# Reading a Designed Interface on Cytochrome c

The target is cytochrome c from Thiobacillaceae, in a sequence that may be only one domain of the protein: MTRMPYLVGMAMSVLLTANSQAATPDDMIKYRKNVMESNGGLMSATNAIINKKVPFDPQLKGYAQALASLNHGLSSLFPVGSQSQDSDALPEVWTKRDEFESRAHDAEAKATEFAKAAATGKNVDASFKSLSEACKSCHKEFRK

The binder is a 70-residue miniprotein, and the first template was: QYVMTDDDFRDYFSGPFGHGPPPDSSLGRFLYADLPEDDPEEREAERRERYHELDDALDEYMEREERRRR

Predicted complex (target, then binder):
Amino acid sequence: MTRMPYLVGMAMSVLLTANSQAATPDDMIKYRKNVMESNGGLMSATNAIINKKVPFDPQLKGYAQALASLNHGLSSLFPVGSQSQDSDALPEVWTKRDEFESRAHDAEAKATEFAKAAATGKNVDASFKSLSEACKSCHKEFRK
Amino acid sequence: QYVMTDDDFRDYFSGPFGHGPPPDSSLGRFLYADLPEDDPEEREAERRERYHELDDALDEYMEREERRRR
């Protein structure tokens, strides 16, 4: 006679792992494209205000803050595996990662300084030029 | 020497790390027209040289705009 099996009809503890959405490379590239397009639009809008082409000076503070937000954590837009053949980003974005993150941090810092300048009305031209130079400096090293 | 316009200024800050400027834009036509067809390294070198021209054109654009508003 077999011993009575200990048969616990265990409700399978379905381990409800919270499935966080993982970003695909394609989704990261699309997101990055949209962020950069927004950056271009805001650079253009602030440029028009600063150069007195339009009478929207009261908007400058808000647009400068949006630029600071767009440039926050800029290097996170370029995760490993997100290189695209259609992108002008060089492989050095990933192979010289410390240098790239330093340039991205500088762009964020300059955008933050521009937002401060726009809020006070002091050093607006100089801070906008410094932001533009930070973008150009990154382009010269990390664009094809 | 390329002369940057207001539309080019926008596209300069939109494009270089995304998918590049639209091919039918002024900047896209400058970057992509008549690239060498048969050597990927030569194509890339020519595009890089055109981008260096745009970096200089940005400096000139900003100087022109400063003069205009004075």
């Amino acid at each position: 006679m077999t011993r009575m099996p200990y048969l616990v009809g265990m409700a399978m503890s379905v381990l409800l792992t919270a499935n966080s959405q993982a970003a695909t490379p394609d989704d990261m590239i699309k997101y990055r494209k949209n962020v950069m397009e927004s950056n271009g639009g805001l650079m253009s809008a602030t440029n028009a205000i600063i150069n007195k082409k339009v009478p929207f000076d009261p908007q400058l503070k808000g647009y400068a803050q949006a630029l600071a937000s767009l440039n926050h954590g800029l290097s996170s837009l370029f995760p490993v595996g997100s290189q695209s053949q259609d992108s002008d980003a060089l492989p050095e974005v990933w192979t010289k990662r410390d240098e790239f993150e330093s340039r991205a941090h500088d762009a964020e810092a300059k955008a933050t300084e521009f937002a401060k300048a726009a809020a006070t009305g002091k050093n607006v031209d100089a801070s906008f030029k410094s932001l533009s130079e930070a973008c150009k400096s990154c382009h010269k090293e990390f664009r094809k | 020497q390329y002369v940057m316009t207001d539309d080019d200024f926008r596209d300069y800050f939109s494009g270089p790390f995304g998918h590049g400027p639209p091919p039918d834009s002024s900047l896209g036509r400058f970057l992509y027209a008549d690239l060498p067809e048969d050597d990927p390294e030569e194509r890339e070198a020519e595009r890089r040289e055109r981008y260096h021209e745009l970096d200089d054109a940005l400096d000139e654009y900003m100087e022109r705009e400063e003069r205009r508003r004075r």

Every structure and every outcome below is a model's prediction; none was measured at the bench.

## The loop after helix 1, and helix 3

The first round made two replacements in the binder, F17M and E65R. F17, in the loop after helix 1, packed against the target's F78 and C138. E65, on helix 3, formed a salt bridge with the target's K53. The target was predicted to associate less readily with this variant than with the template, which therefore stayed. M17 still found plenty to touch (M36, F78, H139, F142 and R143), and R65 turned to N47, N51, F128 and D125. Contacts were not scarce, then; one candidate for the loss is the negative charge that had faced K53.

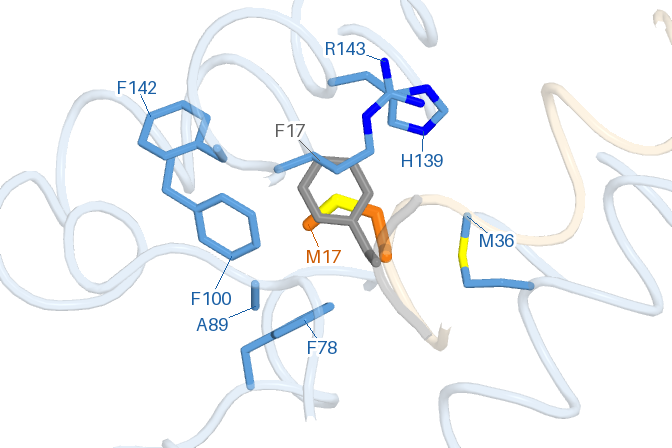
Close-up of F17M, with the old side chain in gray, the new one in orange and target residues including M36, F78, H139 and F142 in blue. Only one of the repeated predictions is pictured each time, with dashes for its possible hydrogen bonds; the description keeps to bonds found in a majority of the models.

The next round combined P16N, D55W and M62L. The binder's P16 had only brushed the target's D88. D55, on helix 3, packed on K136 and formed a salt bridge with R143, while M62, a turn or two further along, lay against F128, K129 and S132. The trio was flagged as probably looser than the template, and was dropped. N16 gained a hydrogen bond to H139, and W55 packed on K136 and S137, but L62 kept only light contact. Tryptophan carries no charge, so the salt bridge to R143 was gone, which may have contributed.

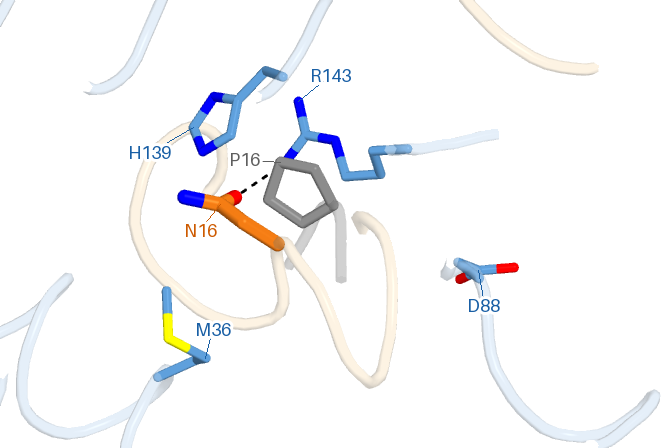
Close-up of P16N, with target residues M36, D88, H139 and R143.

F17S, E44R and Y51R came together in the following round. F17 was again the residue packed on the target's F78 and C138. E44, on helix 3, sat loosely near K144, and Y51 hydrogen-bonded to D88 while packing on D88 and R143. Had these replacements gone ahead, the template would have remained by far the better binder, according to the prediction. The model settled on no trustworthy arrangement for the variant, so there are no new contacts to read. Serine is small and polar, and probably a poor substitute for a buried aromatic ring.

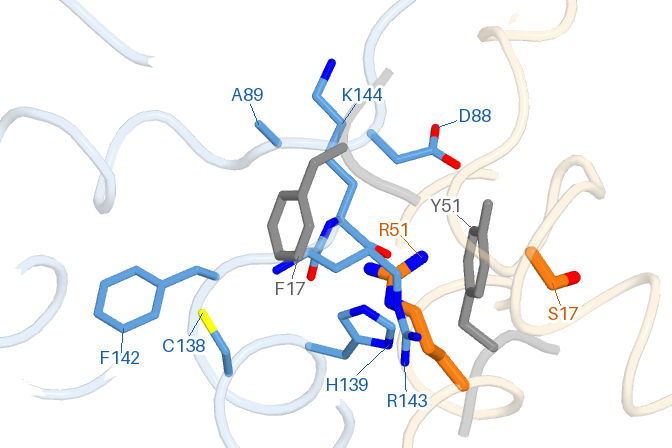
Close-up of F17S and Y51R, the variant laid onto the earlier design's pose, with target residues including D88, C138, H139 and R143.

## The inward face of helix 1

This round took in F9S, G18T and R69L. F9, on the binder's helix 1, packed on the target's M43, S44, N47 and F128. G18, in the loop, approached S87 and D88. R69, near the end of helix 3, hydrogen-bonded to N51 and paired its charge with D125. With all three swapped in, the binder was predicted to end up much weaker, and the template was kept. Again no reliable pose emerged. Leucine cannot form a salt bridge with D125, which is one plausible part of the loss.

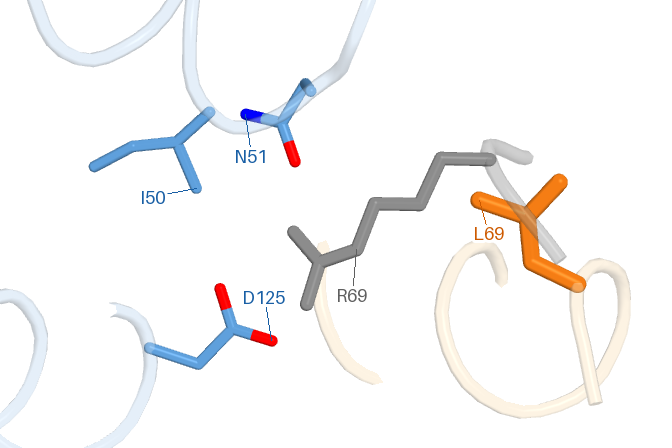
Close-up of R69L, the variant laid onto the earlier design's pose, with target residues I50, N51 and D125.

D6H, F13Y and Y32F followed. D6, at the start of helix 1, formed a salt bridge with the target's K53. F13, two turns on, packed on M43, S132 and C135, and Y32, on helix 2, came near D88 without settling there. The predicted effect was strongly unfavorable for binding, so none of the three was carried forward. The placement was too uncertain to interpret. Histidine lacks aspartate's firm negative charge, so the attraction to K53 was probably weakened.

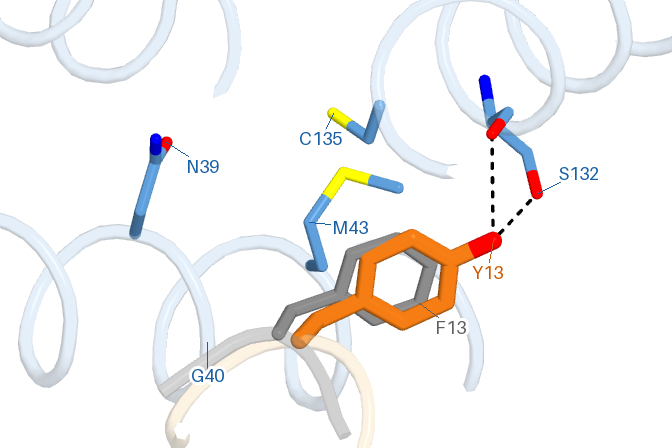
Close-up of F13Y, with target residues N39, G40, M43, S132 and C135.

## Position 51 and the turn after helix 1

Next came G15D, Y51W and H52A. Neither G15, in the loop, nor H52, on helix 3, had a steady contact with the target. Y51 still hydrogen-bonded to D88 and packed on D88 and R143. In the computational screen this trio was predicted to strengthen binding, and all three replacements entered the template. W51 kept R143 but gave up D88, A52 touched nothing, and D15 came near E37, a like charge. Elsewhere, the backbones of S14 and F17 formed new hydrogen bonds with those of E37, D88 and A89. These may have helped, since the replaced side chains themselves explain little.

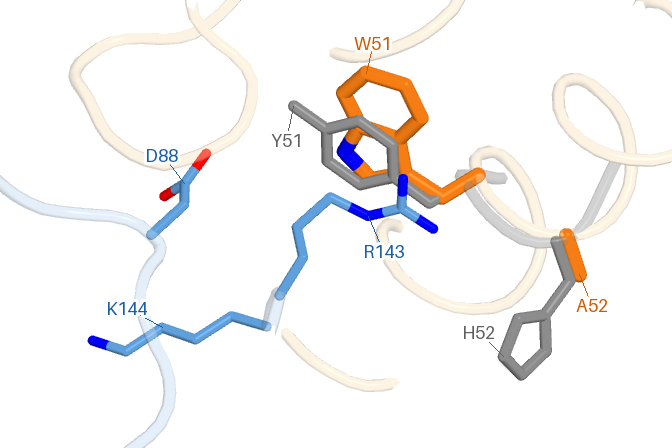
Close-up of Y51W and H52A, with target residues D88, R143 and K144.

The new template then received F13Y and E65Y. F13 packed on the target's M43, S132 and C135; E65 packed on N51 and held its salt bridge to K53. The variant was predicted to associate far less readily than the template, which stayed in place. Y13 kept all its packing and added hydrogen bonds to S132, and Y65 hydrogen-bonded to K53. On contacts alone this looks like a gain, so they do not account for the fall. The lost negative charge at 65 is a candidate, though the pair cannot be separated.

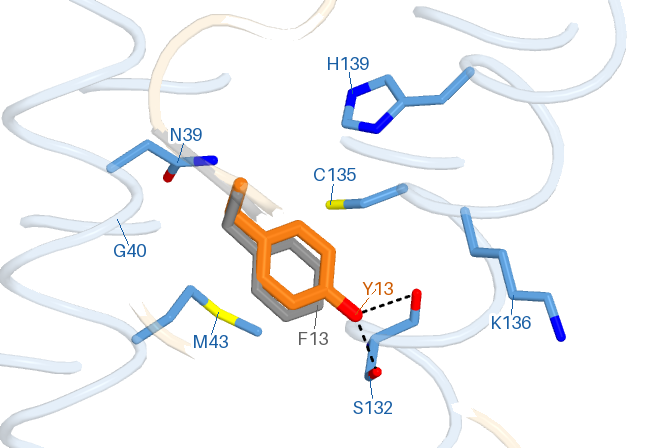
Close-up of F13Y, with target residues including M43, S132, C135 and H139.

Y12L, F17Y and R69Y made up the next round. Y12, on helix 1, hovered near the target's K136, H139 and R143. F17 was now deeply engaged, packing on F78, A89, C138, H139, F142 and R143, with backbone hydrogen bonds to S87, D88 and A89. R69 held N51 and D125. The prediction flagged the variant as probably much looser than the template, and it was set aside. The whole pose shifted: Y17 was left merely near K33, and Y69 packed on N51 and K53 without the bridge to D125. Tyrosine's hydroxyl is costlier to bury than phenylalanine's plain ring, which may be why position 17 came away.

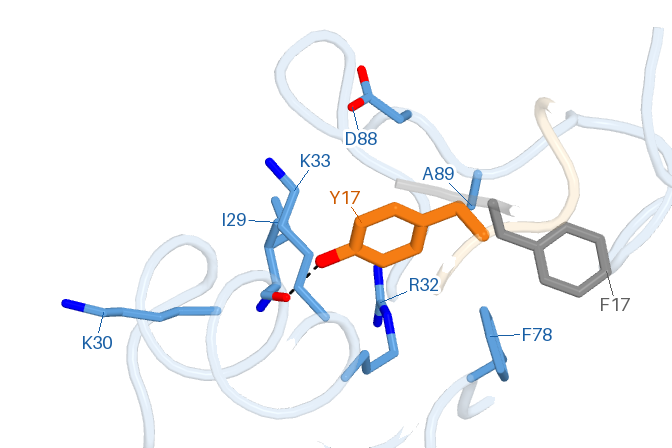
Close-up of F17Y, with target residues including K33, F78, D88 and A89.

W51E, R69L and R70H were then tried together. W51 packed on the target's R143, R69 again held N51 and D125, and R70, at the binder's end, had no steady contact. If these had gone ahead, the template would have been the better binder by a wide margin, the model predicted. It offered no dependable pose. Leucine at 69 once more removed the positive charge opposite D125, a likely contributor, though not an isolated one.

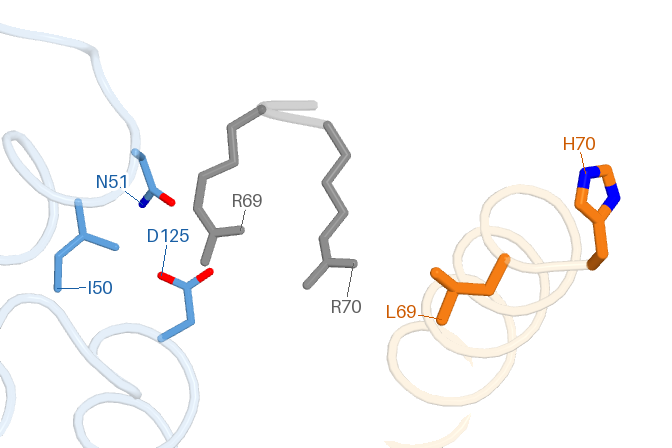
Close-up of R69L and R70H, the variant laid onto the earlier design's pose, with target residues I50, N51 and D125.

The following round held R10G, S14N and P16H. R10, on helix 1, packed on the target's S44. S14, at the helix's end, packed on E37 and paired with it backbone to backbone, while P16 packed on M36 and H139. Swapping these in was predicted to give a far weaker binder, so the template did not change. With no credible pose, the contacts cannot explain the result. One simple possibility is that glycine has no side chain with which to cover S44.

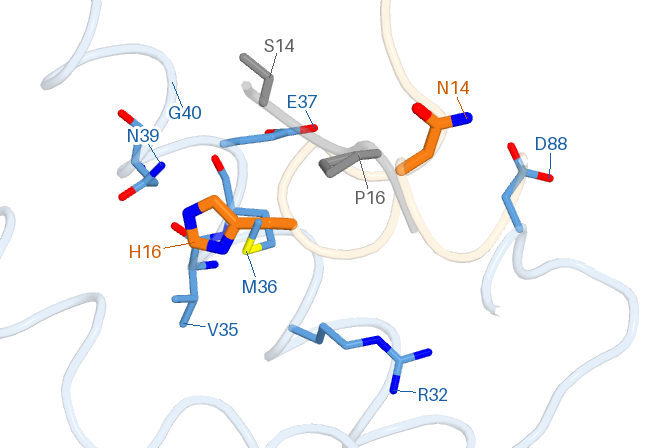
Close-up of P16H and S14N, the variant laid onto the earlier design's pose, with target residues including M36, E37 and D88.

## Position 19 and the rim of the loop

H19F, E42A and W51Y came next, the last restoring the tyrosine of the first template. H19, in the loop, had passed close to the target's K33 and D86. E42, on helix 3, touched nothing, and W51 packed on R143. The predicted effect was favorable for binding, and all three were carried forward. F19 packed on F78 and A89, Y51 kept R143, and A42 remained without contacts. An aromatic ring against nonpolar neighbours is a reasonable explanation, but the trio was never split.

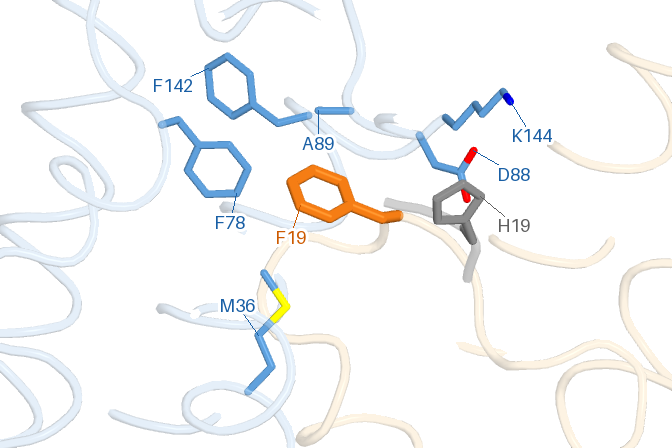
Close-up of H19F, the old binder laid onto the new pose, with target residues including F78, D88 and A89.

The updated template was given G18Y and E65Q. G18 paired its backbone with that of the target's K144, and E65 held K53. In the screen, the two were predicted to weaken binding severely, and they were discarded. Y18 packed on I29 and R32, while Q65 hydrogen-bonded to N51. Glutamine is nearly glutamate's size but neutral, so the salt bridge to K53 was lost, probably at some cost.

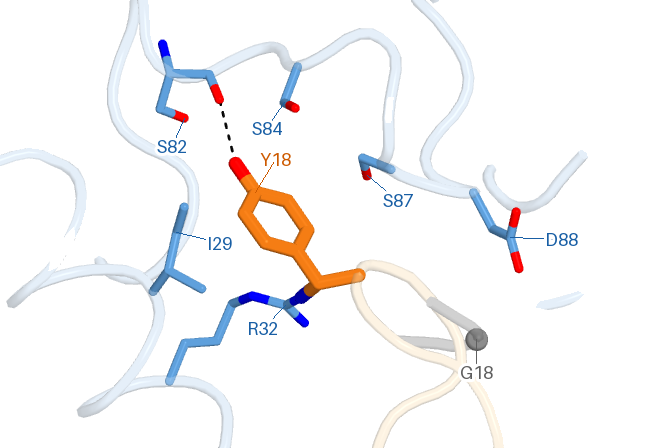
Close-up of G18Y, the old binder laid onto the new pose, with target residues including I29, R32, S87 and D88.

F13Y returned in a new combination, with S14T and F19L. F13 packed on the target's M43, S132 and C135, and its backbone hydrogen-bonded to N39 and G40. S14 packed on E37, and F19 on F78 and A89. The model expected this variant to associate far less readily than the template, which stood. Yet Y13 kept every contact and added a hydrogen bond to the backbone of S132, T14 still packed on E37, and L19 exchanged A89 for L90. The contacts do not explain so large a drop.

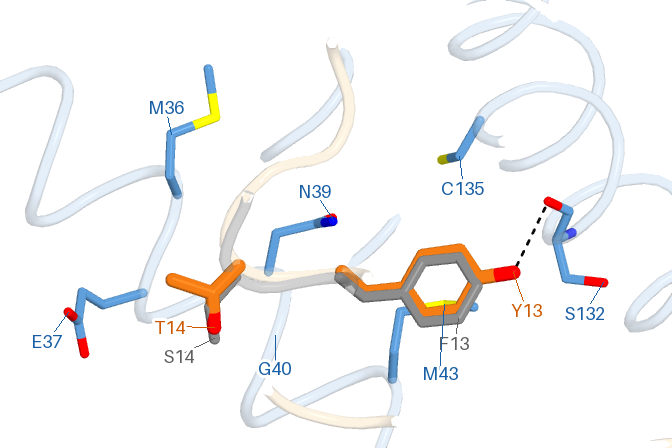
Close-up of F13Y and S14T, with target residues including E37, M43, S132 and C135.

## The outer side of helix 3

Two replacements on helix 3, E44R and E49R, formed the next round. Neither glutamate had a steady contact with the target. The pair was flagged as probably tighter than the template, and both arginines were kept. R44 came near K144 without settling, R49 touched nothing, and Y12 gained a hydrogen bond to H139. Since K144 is itself positive, simple attraction does not explain the gain, and the contacts leave its cause open.

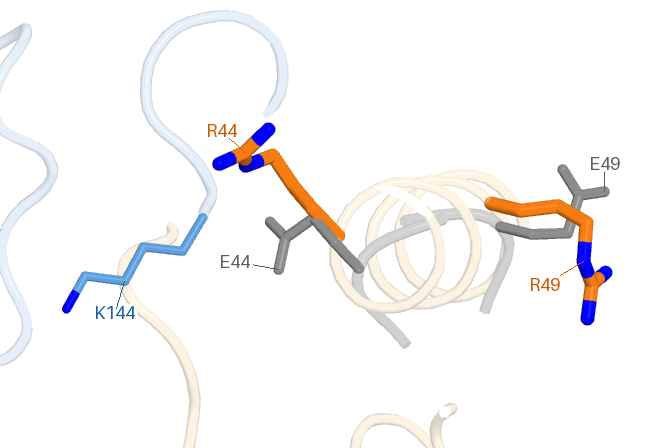
Close-up of E44R and E49R, with target residue K144.

G18L, F19W and M62V were tried on that template. G18 lay close to the target's H139, F142, R143 and K144. F19 packed on F78, A89 and V93, and M62 on F128 and S132. Had they been adopted, the template would have been much the better binder, by prediction. No pose was firm enough to read. Glycine has no side chain, so leucine's bulk may have crowded the loop at 18.

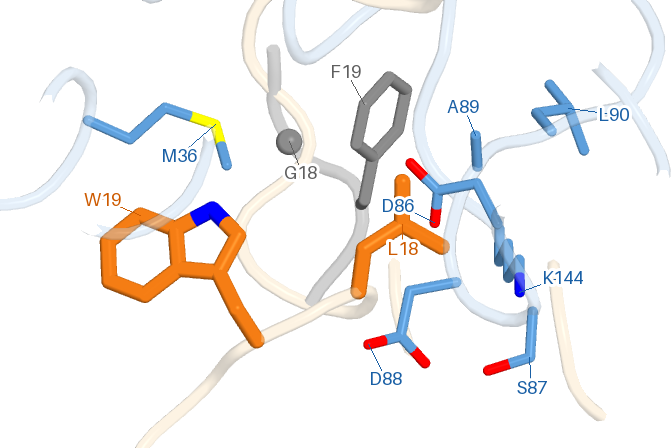
Close-up of F19W and G18L, the variant laid onto the earlier design's pose, with target residues including M36, D88, A89 and K144.

## Positions 17 and 55 again

P16G, F17L and A42E were combined next. P16 packed on the target's M36, and its backbone hydrogen-bonded to H139. F17 packed on M36, L74, F78, F100 and C138, and A42 touched nothing. With these swapped in, the binder was predicted to be weaker, and the template was retained. L17 still packed widely, on F78, A89, F100, H139, F142 and R143, but G16 made only light contact and Y12 lost H139. Leucine is greasy but not aromatic, which may matter in a pocket containing F78 and F100.

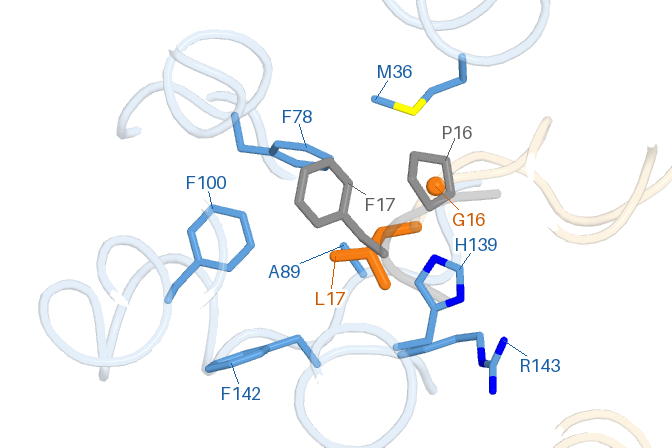
Close-up of F17L and P16G, with target residues including M36, F78, F100 and F142.

R44M and D55S followed. R44 was still only near the target's K144, while D55 packed on K136 and bridged to R143. The predicted effect was unfavorable for binding, and neither was kept. M44 had no steady contact, and S55 hydrogen-bonded to K136. Serine is neutral, so the salt bridge to R143 disappeared, a plausible source of the loss.

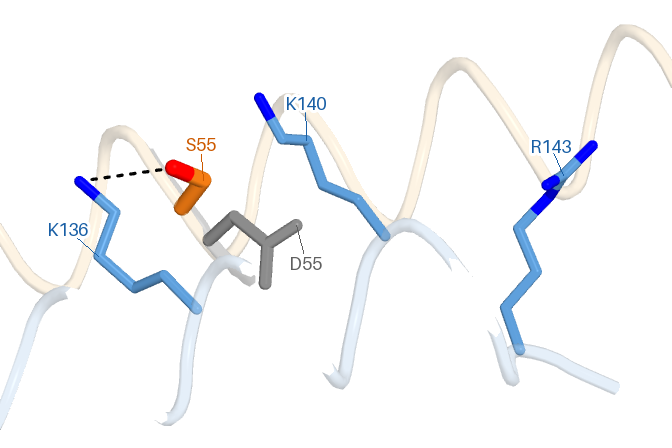
Close-up of D55S, with target residues K136, K140 and R143.

The next round held F9R, F17Y and D55N. F9 packed on the target's M43, S44, N47 and F128, F17 filled the pocket around F78 and F100, and D55 held K136 and R143. The screen predicted a severe weakening, and the template was unchanged. The modelled placement could not be trusted. Arginine's charge is probably ill suited to a site lined by M43 and F128.

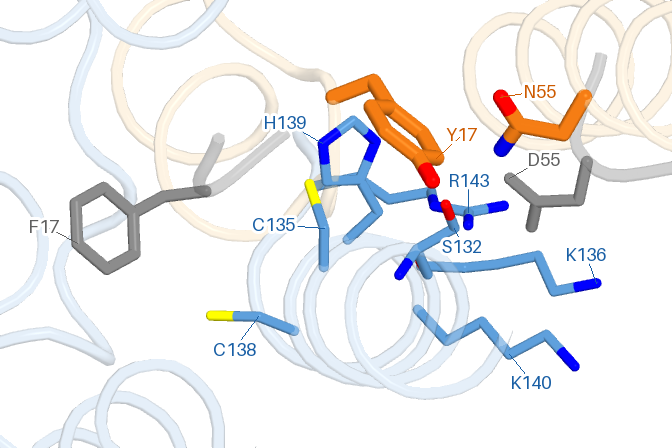
Close-up of F17Y and D55N, the variant laid onto the earlier design's pose, with target residues including C135, K136, C138 and R143.

R10I, R44N and R68K made up the last round. R10 packed on the target's G40 and S44, and R44 was near K144. R68, on helix 3, packed on K53 despite the like charge and hydrogen-bonded to the backbone of N51. The variant was expected to associate far less readily than the template, which stayed. I10 packed on G40, G41 and S44, but N44 touched nothing and K68 lost its hydrogen bond. F13's backbone also let go of N39 and G40, which may have contributed to the drop.

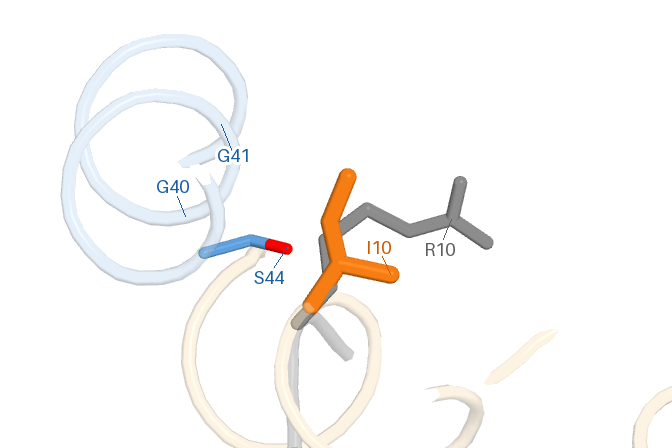
Close-up of R10I, with target residues G40, G41 and S44.

## The final design

The best design carries G15D, H19F, E42A, E44R, E49R and H52A relative to the first template, and is predicted to bind far better than it: QYVMTDDDFRDYFSDPFGFGPPPDSSLGRFLYADLPEDDPEARRAERRRRYAELDDALDEYMEREERRRR

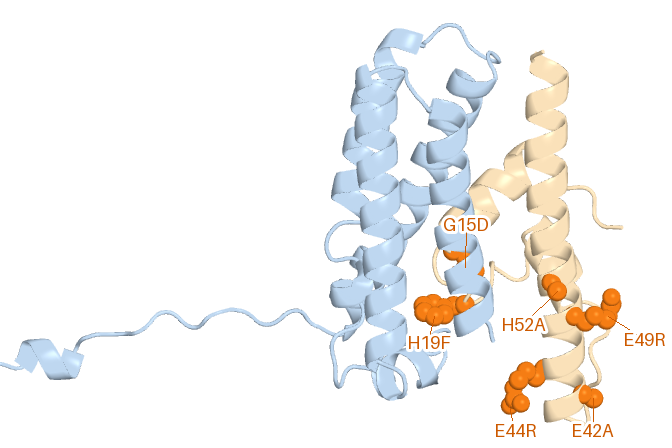
The whole final complex, with the target in pale blue, the binder in pale orange and the side chains that differ from the start as orange spheres.

## What this target wants from a binder

The predictions favor a greasy, aromatic core. F9 and F13 on helix 1 cover the target's M43, F128, S132 and C135, and F17 fills the pocket around M36, L74, F78 and F100. Methionine and leucine at 17 each came with a plain loss; serine and tyrosine there, tyrosine at 13, and serine or arginine at 9 came with large ones. F19 extends this patch over F78, A89 and V93, and neither leucine nor tryptophan kept pace there. M62 is best left alone too, since leucine and valine both appeared in losing sets.

Around that core, charge should be matched. Acids at 6 and 65 suit K53, an acid at 55 suits R143 and K136, and arginine at 69 suits D125. Every replacement at these four positions gave up the matching charge, and every variant carrying one lost. Position 51 favors an aromatic residue beside R143: tryptophan and tyrosine both appeared in improving sets, arginine and glutamate in failing ones.

The loop calls for restraint. Glycine at 18 is favored over threonine, tyrosine or leucine, and proline at 16 over asparagine, histidine or glycine.

The improvements all included changes at positions with little or no direct contact, namely 15, 19, 42, 44, 49 and 52, so the edge of an interface deserves attention as well as its centre. Nearly every lesson here keeps some doubt, because replacements always came in groups and none was tested alone. What the predictions favor, then, is to keep the aromatic core and the paired charges, avoid bulk at 18 and neutral side chains opposite K53, R143 and D125, and explore the periphery.